# Minibinder substitutions against a Bacteroidota DNA polymerase beta domain protein

This site posed a problem of mixed chemistry: many acidic side chains lay beside exposed aromatic and aliphatic groups, a few basic residues and the backbone of a strand. A binder had to cover the nonpolar surface while finding partners for the polar groups it shielded from water. The target was a region of a DNA polymerase beta domain protein from Bacteroidota, and the binder was a helical miniprotein of 66 residues. All structures and binding outcomes here were computed rather than measured.

Target sequence: MTRQAFIQAVKQVIQQIDPQAEVWLFGSQARGDARPDSDWDFLMLTDMPVDRRFKYAVWDRLNDLELDAERVISTRIHNKTQWHQLAVTDLYQTVQQEGKRL

Starting binder: AREFIERLAAAFKALVRRFRRVRRAVRRDPGSEERRRALAELRVLIREGRRALHYSDDQVDAEAAQ

Predicted complex (target, then binder):
Amino acid sequence: MTRQAFIQAVKQVIQQIDPQAEVWLFGSQARGDARPDSDWDFLMLTDMPVDRRFKYAVWDRLNDLELDAERVISTRIHNKTQWHQLAVTDLYQTVQQEGKRL
Amino acid sequence: AREFIERLAAAFKALVRRFRRVRRAVRRDPGSEERRRALAELRVLIREGRRALHYSDDQVDAEAAQ
């Protein structure tokens, strides 16, 4: 599976749950300095309620994809409004500096 | 806290590598009940590990925002 096909597969899984979700790639795969065994770091921003059940549904579906694609997927999930309140965090600053909206 | 999450992530990646090795073995010998059972157990552990790893990340983010 090519890099681009994999990225589109992740985006499709997320947007099947919320078609209006923003999906961002960050970390070494966004910077271009990833090693072959590096994680794939994604951020999902959604207007849907982000509770435990919602997060588990997203993570479980992506876990199926990571096993099939033989890649490690890490996905952070936040509400769009709440996301801007995390501006002091390393996560927010990393996504602002190197994130790529898909 | 960050070092603990990094160690947890490394352990999770080791589980995924083991899953892939066992899956290859099952494909070579599909009749092995022992290997099929091991594969099913690894899938459960990996799902639980993924949830735990992400939950730890969420807790760190929540604390930093407070």

Each candidate was made from and compared with the baseline, the best design up to that point. Residues belong to the binder unless marked as the target's.

## Y to E at position 55

Predicted affinity rose sharply with Y to E at position 55, in the second helix. The tyrosine had only grazed target W59. The glutamate formed a salt bridge with target R52, hydrogen-bonded to target Y56 and lay against target Y56 and W59. An acid apparently suited this basic spot well enough to outweigh a lost hydrogen bond from R20 to the backbone of target E70. E55 was carried forward.

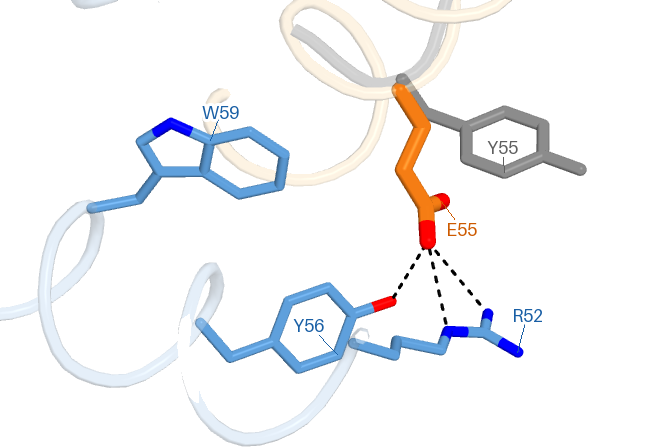
Y to E at position 55 beside target R52, Y56 and W59, with the old side chain gray, the new one orange and target residues blue. Throughout, dashed lines are the polar contacts of just the one model drawn; the text follows the consensus of the predictions, so the two can differ.

## H to F at position 54

The candidate with H to F at position 54 came out far behind in the prediction. H54, in the second helix, had rested on target W59 and hydrogen-bonded to the backbone of target T75. The variant could not be placed reliably. Phenylalanine is larger and has no ring nitrogen, so it plausibly fitted less well against the target's strand.

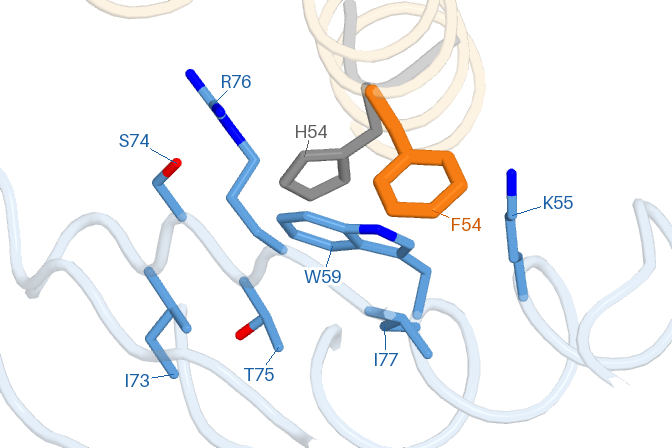
H to F at position 54, with target K55, W59 and I73 through I77.

## H to I at position 54 and E to D at position 55

Together, H to I at position 54 and E to D at position 55 reduced predicted binding. I54 contacted target K55, Y56 and W59 but gave up the backbone hydrogen bond to target T75. The shorter D55 retained target R52 and Y56 as partners but lost target W59. New contacts from the first helix to target E70 and R71 did not compensate, and either substitution could have been responsible.

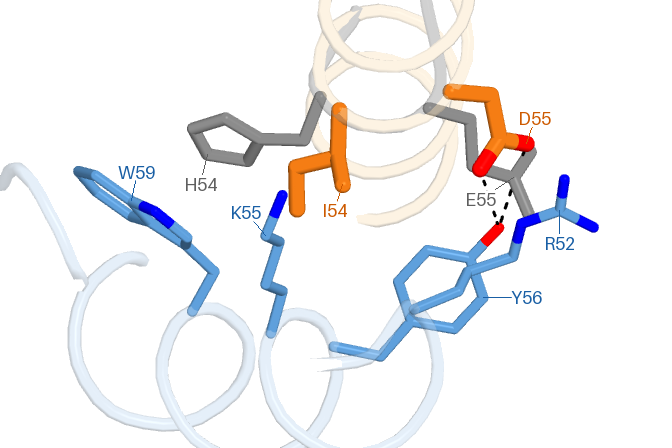
H to I at position 54 and E to D at position 55 near target R52, K55, Y56 and W59, with the old binder laid onto the new pose.

## R to N at position 51

R to N at position 51 was computed to be strongly unfavorable. This second-helix arginine had lain against target Y56 while pairing with target D60. No dependable structure emerged for the variant, but a short, neutral asparagine probably could do neither job.

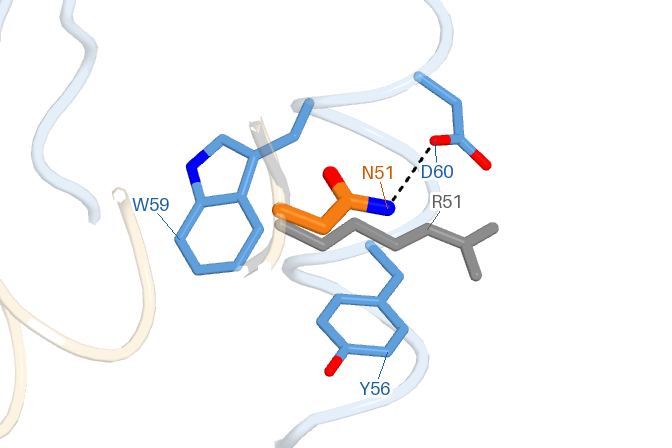
R to N at position 51, with target Y56, W59 and D60.

## R to K at position 20

Predicted affinity fell with R to K at position 20, in the first helix. Lysine preserved the charge and the contact with target E70, but lost the hydrogen bond that arginine made in this baseline to the backbone of target E66. That loss, with nothing gained in return, may explain the result.

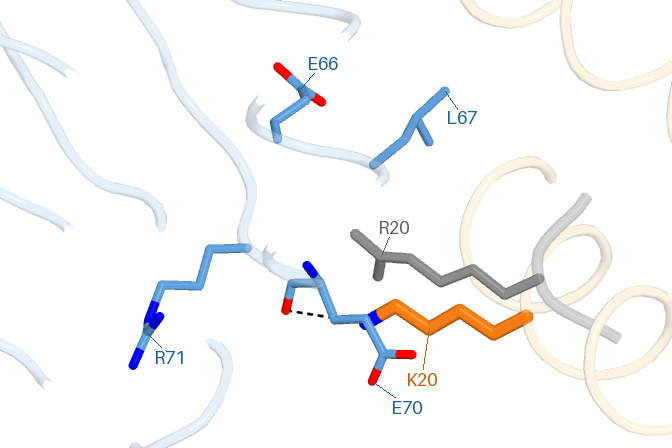
R to K at position 20, with target E66, L67, E70 and R71.

## I to Y at position 46

I to Y at position 46, in the second helix, was expected to reduce affinity. Like isoleucine, tyrosine touched target L67, and it also reached target N63 and hydrogen-bonded to target E66. K13 and R20 gained contacts too, while R47 lost a salt bridge with target D64. With so much added, the contacts did not readily explain the decline.

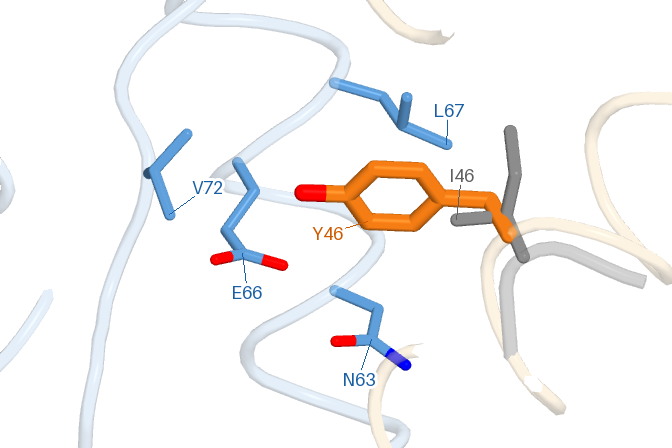
I to Y at position 46, with target N63, E66, L67 and V72.

## R to E at position 50 and E to S at position 55

Combining R to E at position 50 with E to S at position 55 greatly reduced predicted binding. R50 had touched target N63, paired with target E66 and hydrogen-bonded to the backbone of target I73. The variant's placement was uncertain. Glutamate at 50 would probably repel target E66, and serine at 55 could not keep the salt bridge with target R52, but the two effects were not separated.

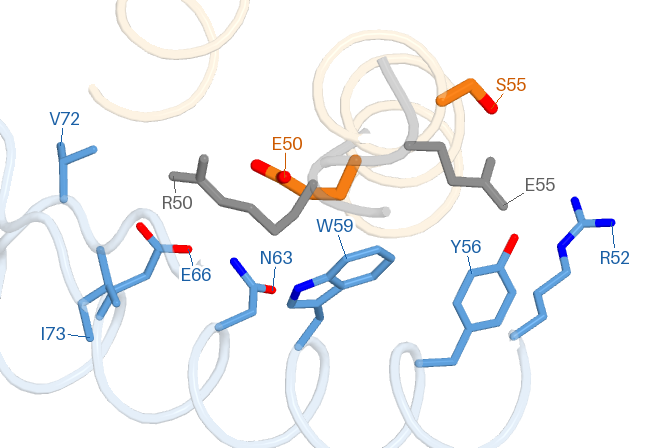
R to E at position 50 and E to S at position 55, laid onto the earlier design's pose, near target R52, Y56, E66 and I73.

## R to I at position 47

With R to I at position 47, the candidate came out behind in the prediction. The arginine, in the second helix, had lain along target D60 and formed a salt bridge with target D64. Isoleucine only brushed target D60 and N63, suggesting that a short, nonpolar side chain had little to offer this acidic stretch.

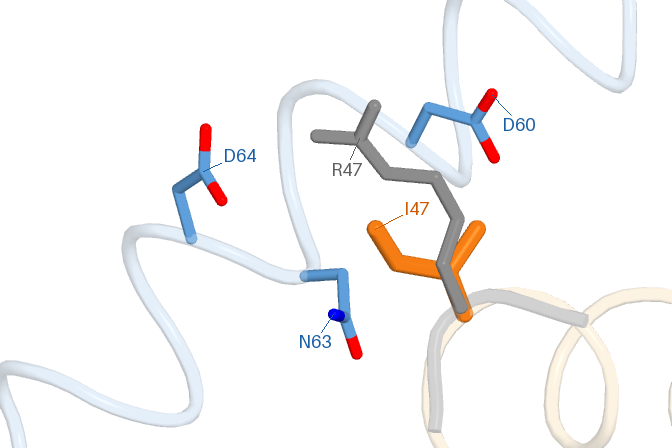
R to I at position 47, with target D60, N63 and D64.

## F to V at position 19 and I to R at position 46

Predicted affinity fell steeply when F to V at position 19 accompanied I to R at position 46. F19 and I46 had met target L67 from the first and second helices respectively. Shrinking one and charging the other may have spoiled the nonpolar cover over that leucine, although no trustworthy structure was available to show it.

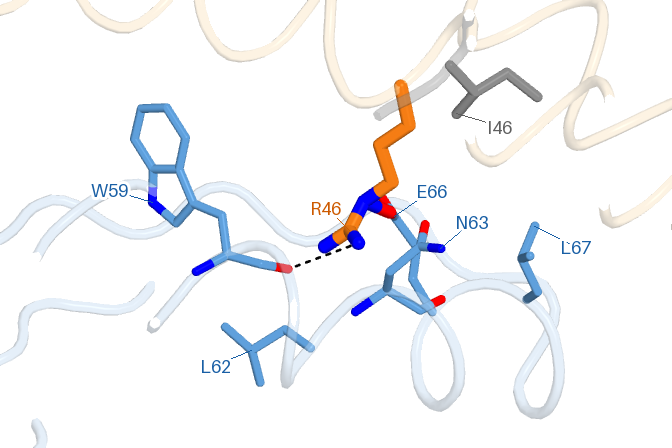
I to R at position 46, with target W59, L62, N63, E66 and L67.

## D to Q at position 57

D to Q at position 57 improved predicted binding by a wide margin. The aspartate, late in the second helix, had formed a salt bridge with target R76. Glutamine still lay against that arginine, while neighboring D58 took up a salt bridge to it and H54 gained contact with target S74. With D58 and D61 nearby, removing an acid may have eased charge crowding without leaving target R76 unpaired. Q57 joined E55 in the baseline.

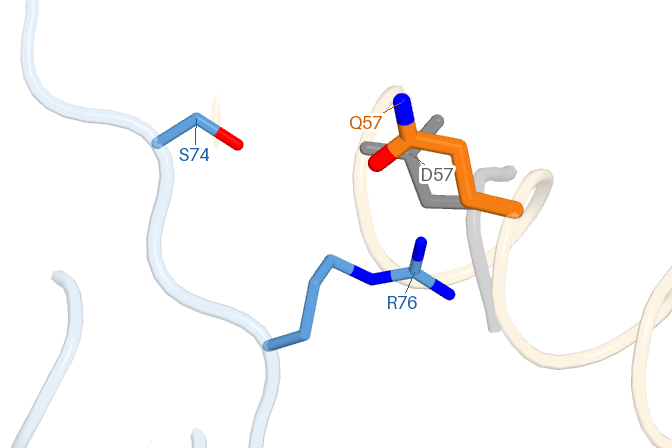
D to Q at position 57, with target S74 and R76.

## F to Y at position 12 and R to G at position 20

The first-helix pair of F to Y at position 12 and R to G at position 20 came out ahead in the prediction. F12 had scarcely reached the target, whereas Y12 hydrogen-bonded to target N63 and E66 and sat against target E66 and V72. G20 gave up arginine's hold on target E70, while K13 gained contacts with target D37 and V72, and V16 with target L67. The new hydroxyl was a plausible contributor, but neither substitution was tested alone. Both were carried forward.

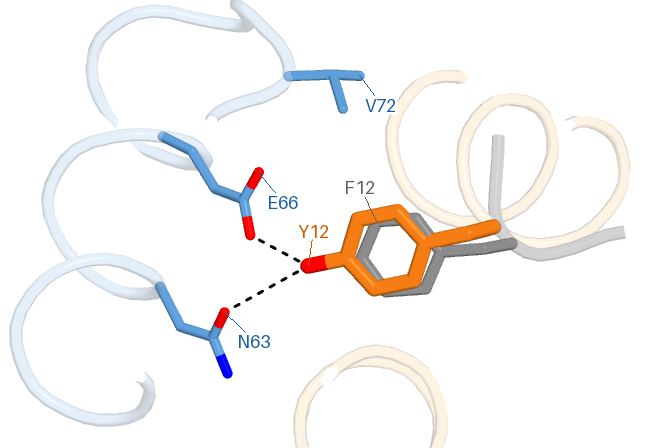
F to Y at position 12, with target N63, E66 and V72.

## Y to Q at position 12 and R to E at position 23

Predicted binding was essentially unchanged by Y to Q at position 12 with R to E at position 23. Q12 lost the hydrogen bonds to target N63 and E66. E23, further along the first helix, lost salt bridges with target D68 and E70 and a hydrogen bond to the backbone of target L67. Added packing by V16 and E55 did not clearly explain why these losses were tolerated. The baseline kept Y12 and R23.

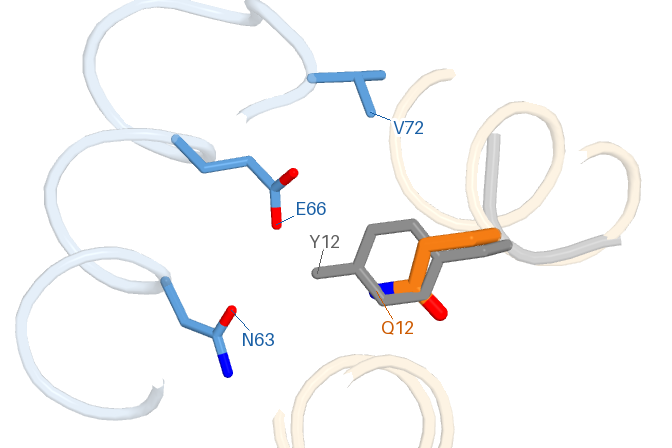
Y to Q at position 12, with target N63, E66 and V72.

## R to H at position 47

R to H at position 47 was computed to be unfavorable. Histidine exchanged the contact with target D60 for packing and a hydrogen bond at target N63. Being shorter and mostly neutral, it probably complemented the acidic surface less well.

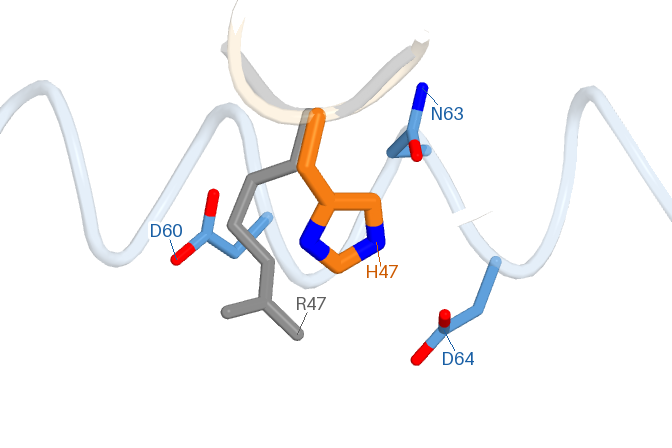
R to H at position 47, with target D60, N63 and D64.

## R to K at position 47

R to K at position 47 lowered predicted affinity. Both side chains rested on target D60, so the contacts gave no explanation. Since the charge was preserved, arginine's reach or its broad guanidinium group may have mattered.

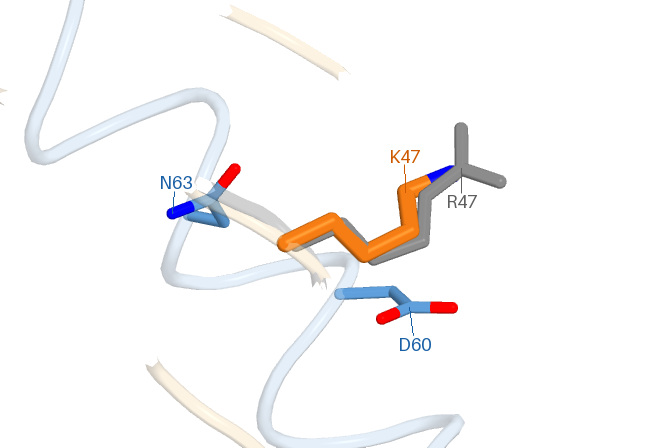
R to K at position 47, with target D60 and N63.

## F to L at position 19 and R to M at position 47

The candidate carrying F to L at position 19 and R to M at position 47 finished far behind in the prediction. L19 still touched target L67, and M47 spread across target Y56, W59 and D60. However, Y12 lost its hydrogen bond to target N63 and its packing against target E66, and V16 lost contact with target L67. The first helix may have been less well seated, through either substitution or both.

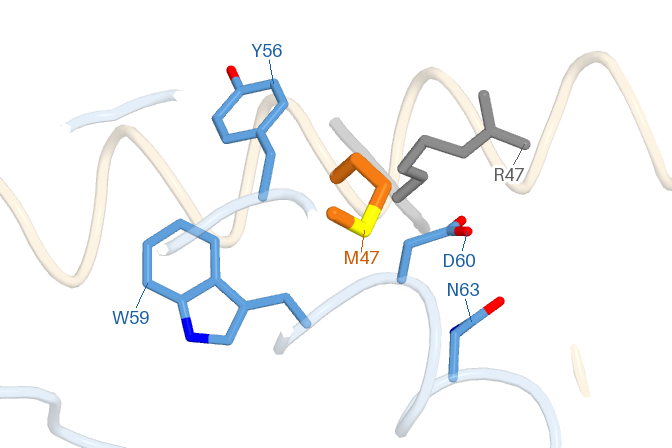
R to M at position 47, with target Y56, W59, D60 and N63.

## I to S at position 46 and R to S at position 50

I to S at position 46 with R to S at position 50 left predicted affinity about level. S46 stayed against target L67 and hydrogen-bonded to target N63. S50 also touched target N63, but surrendered arginine's contacts with target W59, E66 and I73. E55 and D58 now lay against target W59, perhaps offsetting the loss. Neither serine entered the baseline.

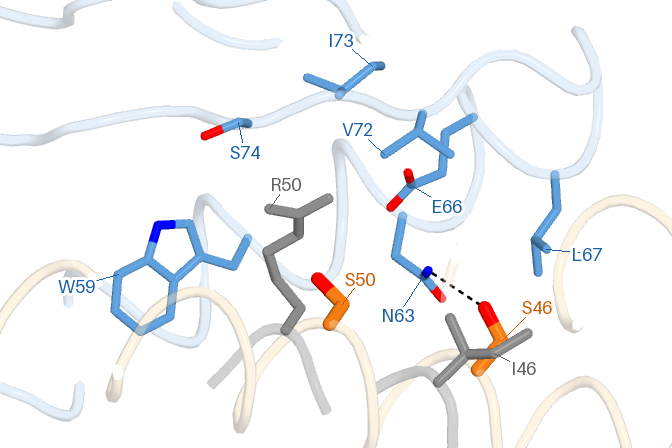
I to S at position 46 and R to S at position 50, with target W59, N63, E66, L67 and I73.

## R to G at position 47

R to G at position 47 was expected to reduce affinity severely. Glycine had no lasting contact to replace the one with target D60, and Y12, V16 and H54 lost interactions with target N63, L67 and T75 respectively. Glycine tends to destabilize helices, which could explain why the damage spread.

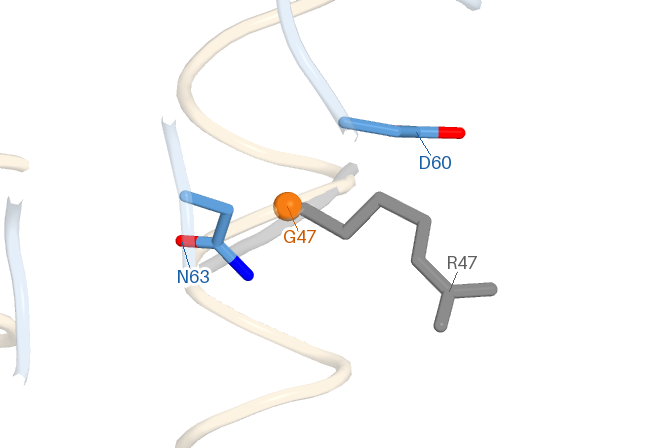
R to G at position 47, with target D60 and N63.

## Q to L at position 57

Predicted binding dropped markedly with Q to L at position 57. Leucine remained against target R76 and added a backbone hydrogen bond with it, so the local contacts did not explain the drop. Farther away, Y12 and K13 lost hydrogen bonds to target N63 and D37, and V16 lost target L67, which suggested a shift in how the binder sat.

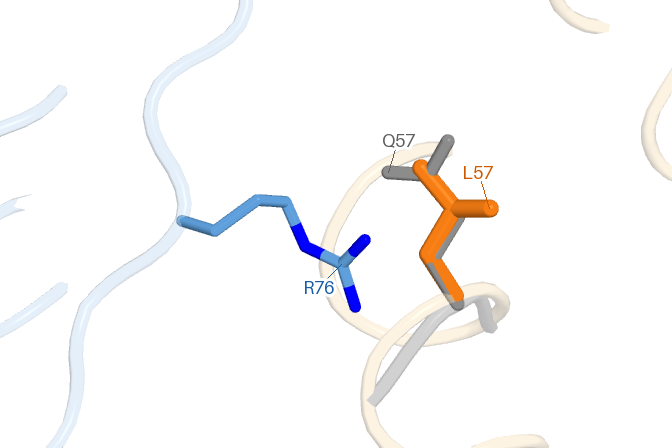
Q to L at position 57, with target R76.

## The final design

The best design overall combined F to Y at position 12, R to G at position 20, Y to E at position 55 and D to Q at position 57. It came out far ahead of the start in the prediction, with a confidently modelled interface.

Final binder: AREFIERLAAAYKALVRRFGRVRRAVRRDPGSEERRRALAELRVLIREGRRALHESQDQVDAEAAQ

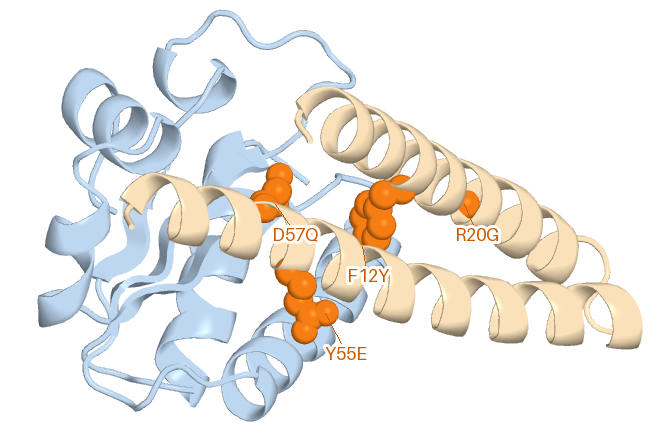
The final complex, with the target pale blue, the binder pale orange and the side chains that differ from the start as orange spheres.

## What the target wanted from a binder

The predictions favored charges matched to each patch of the target. Arginines at 47 and 51 faced the acidic surface around target D60, while E55, D58 and D61 paired with the basic target residues R52, K55 and R76. Histidine suited position 54, where it could both touch target W59 and hydrogen-bond to the strand, and neutral, polar glutamine beat aspartate and leucine at 57. Nonpolar V16, F19 and I46 covered target L67. Tyrosine at 12, reaching target N63 and E66, was favored in combination with glycine at 20.

The predictions argued against every replacement tried for R47, even lysine, and against asparagine at 51, nonpolar residues at 54, tyrosine at 46 and lysine at 20. Smaller residues at 19, arginine at 46 and glutamate at 50 also fared badly, though only paired substitutions tested them. Y12, R23, I46 and R50 could be replaced in particular pairs at little predicted cost, so a well-connected side chain was not always an indispensable one.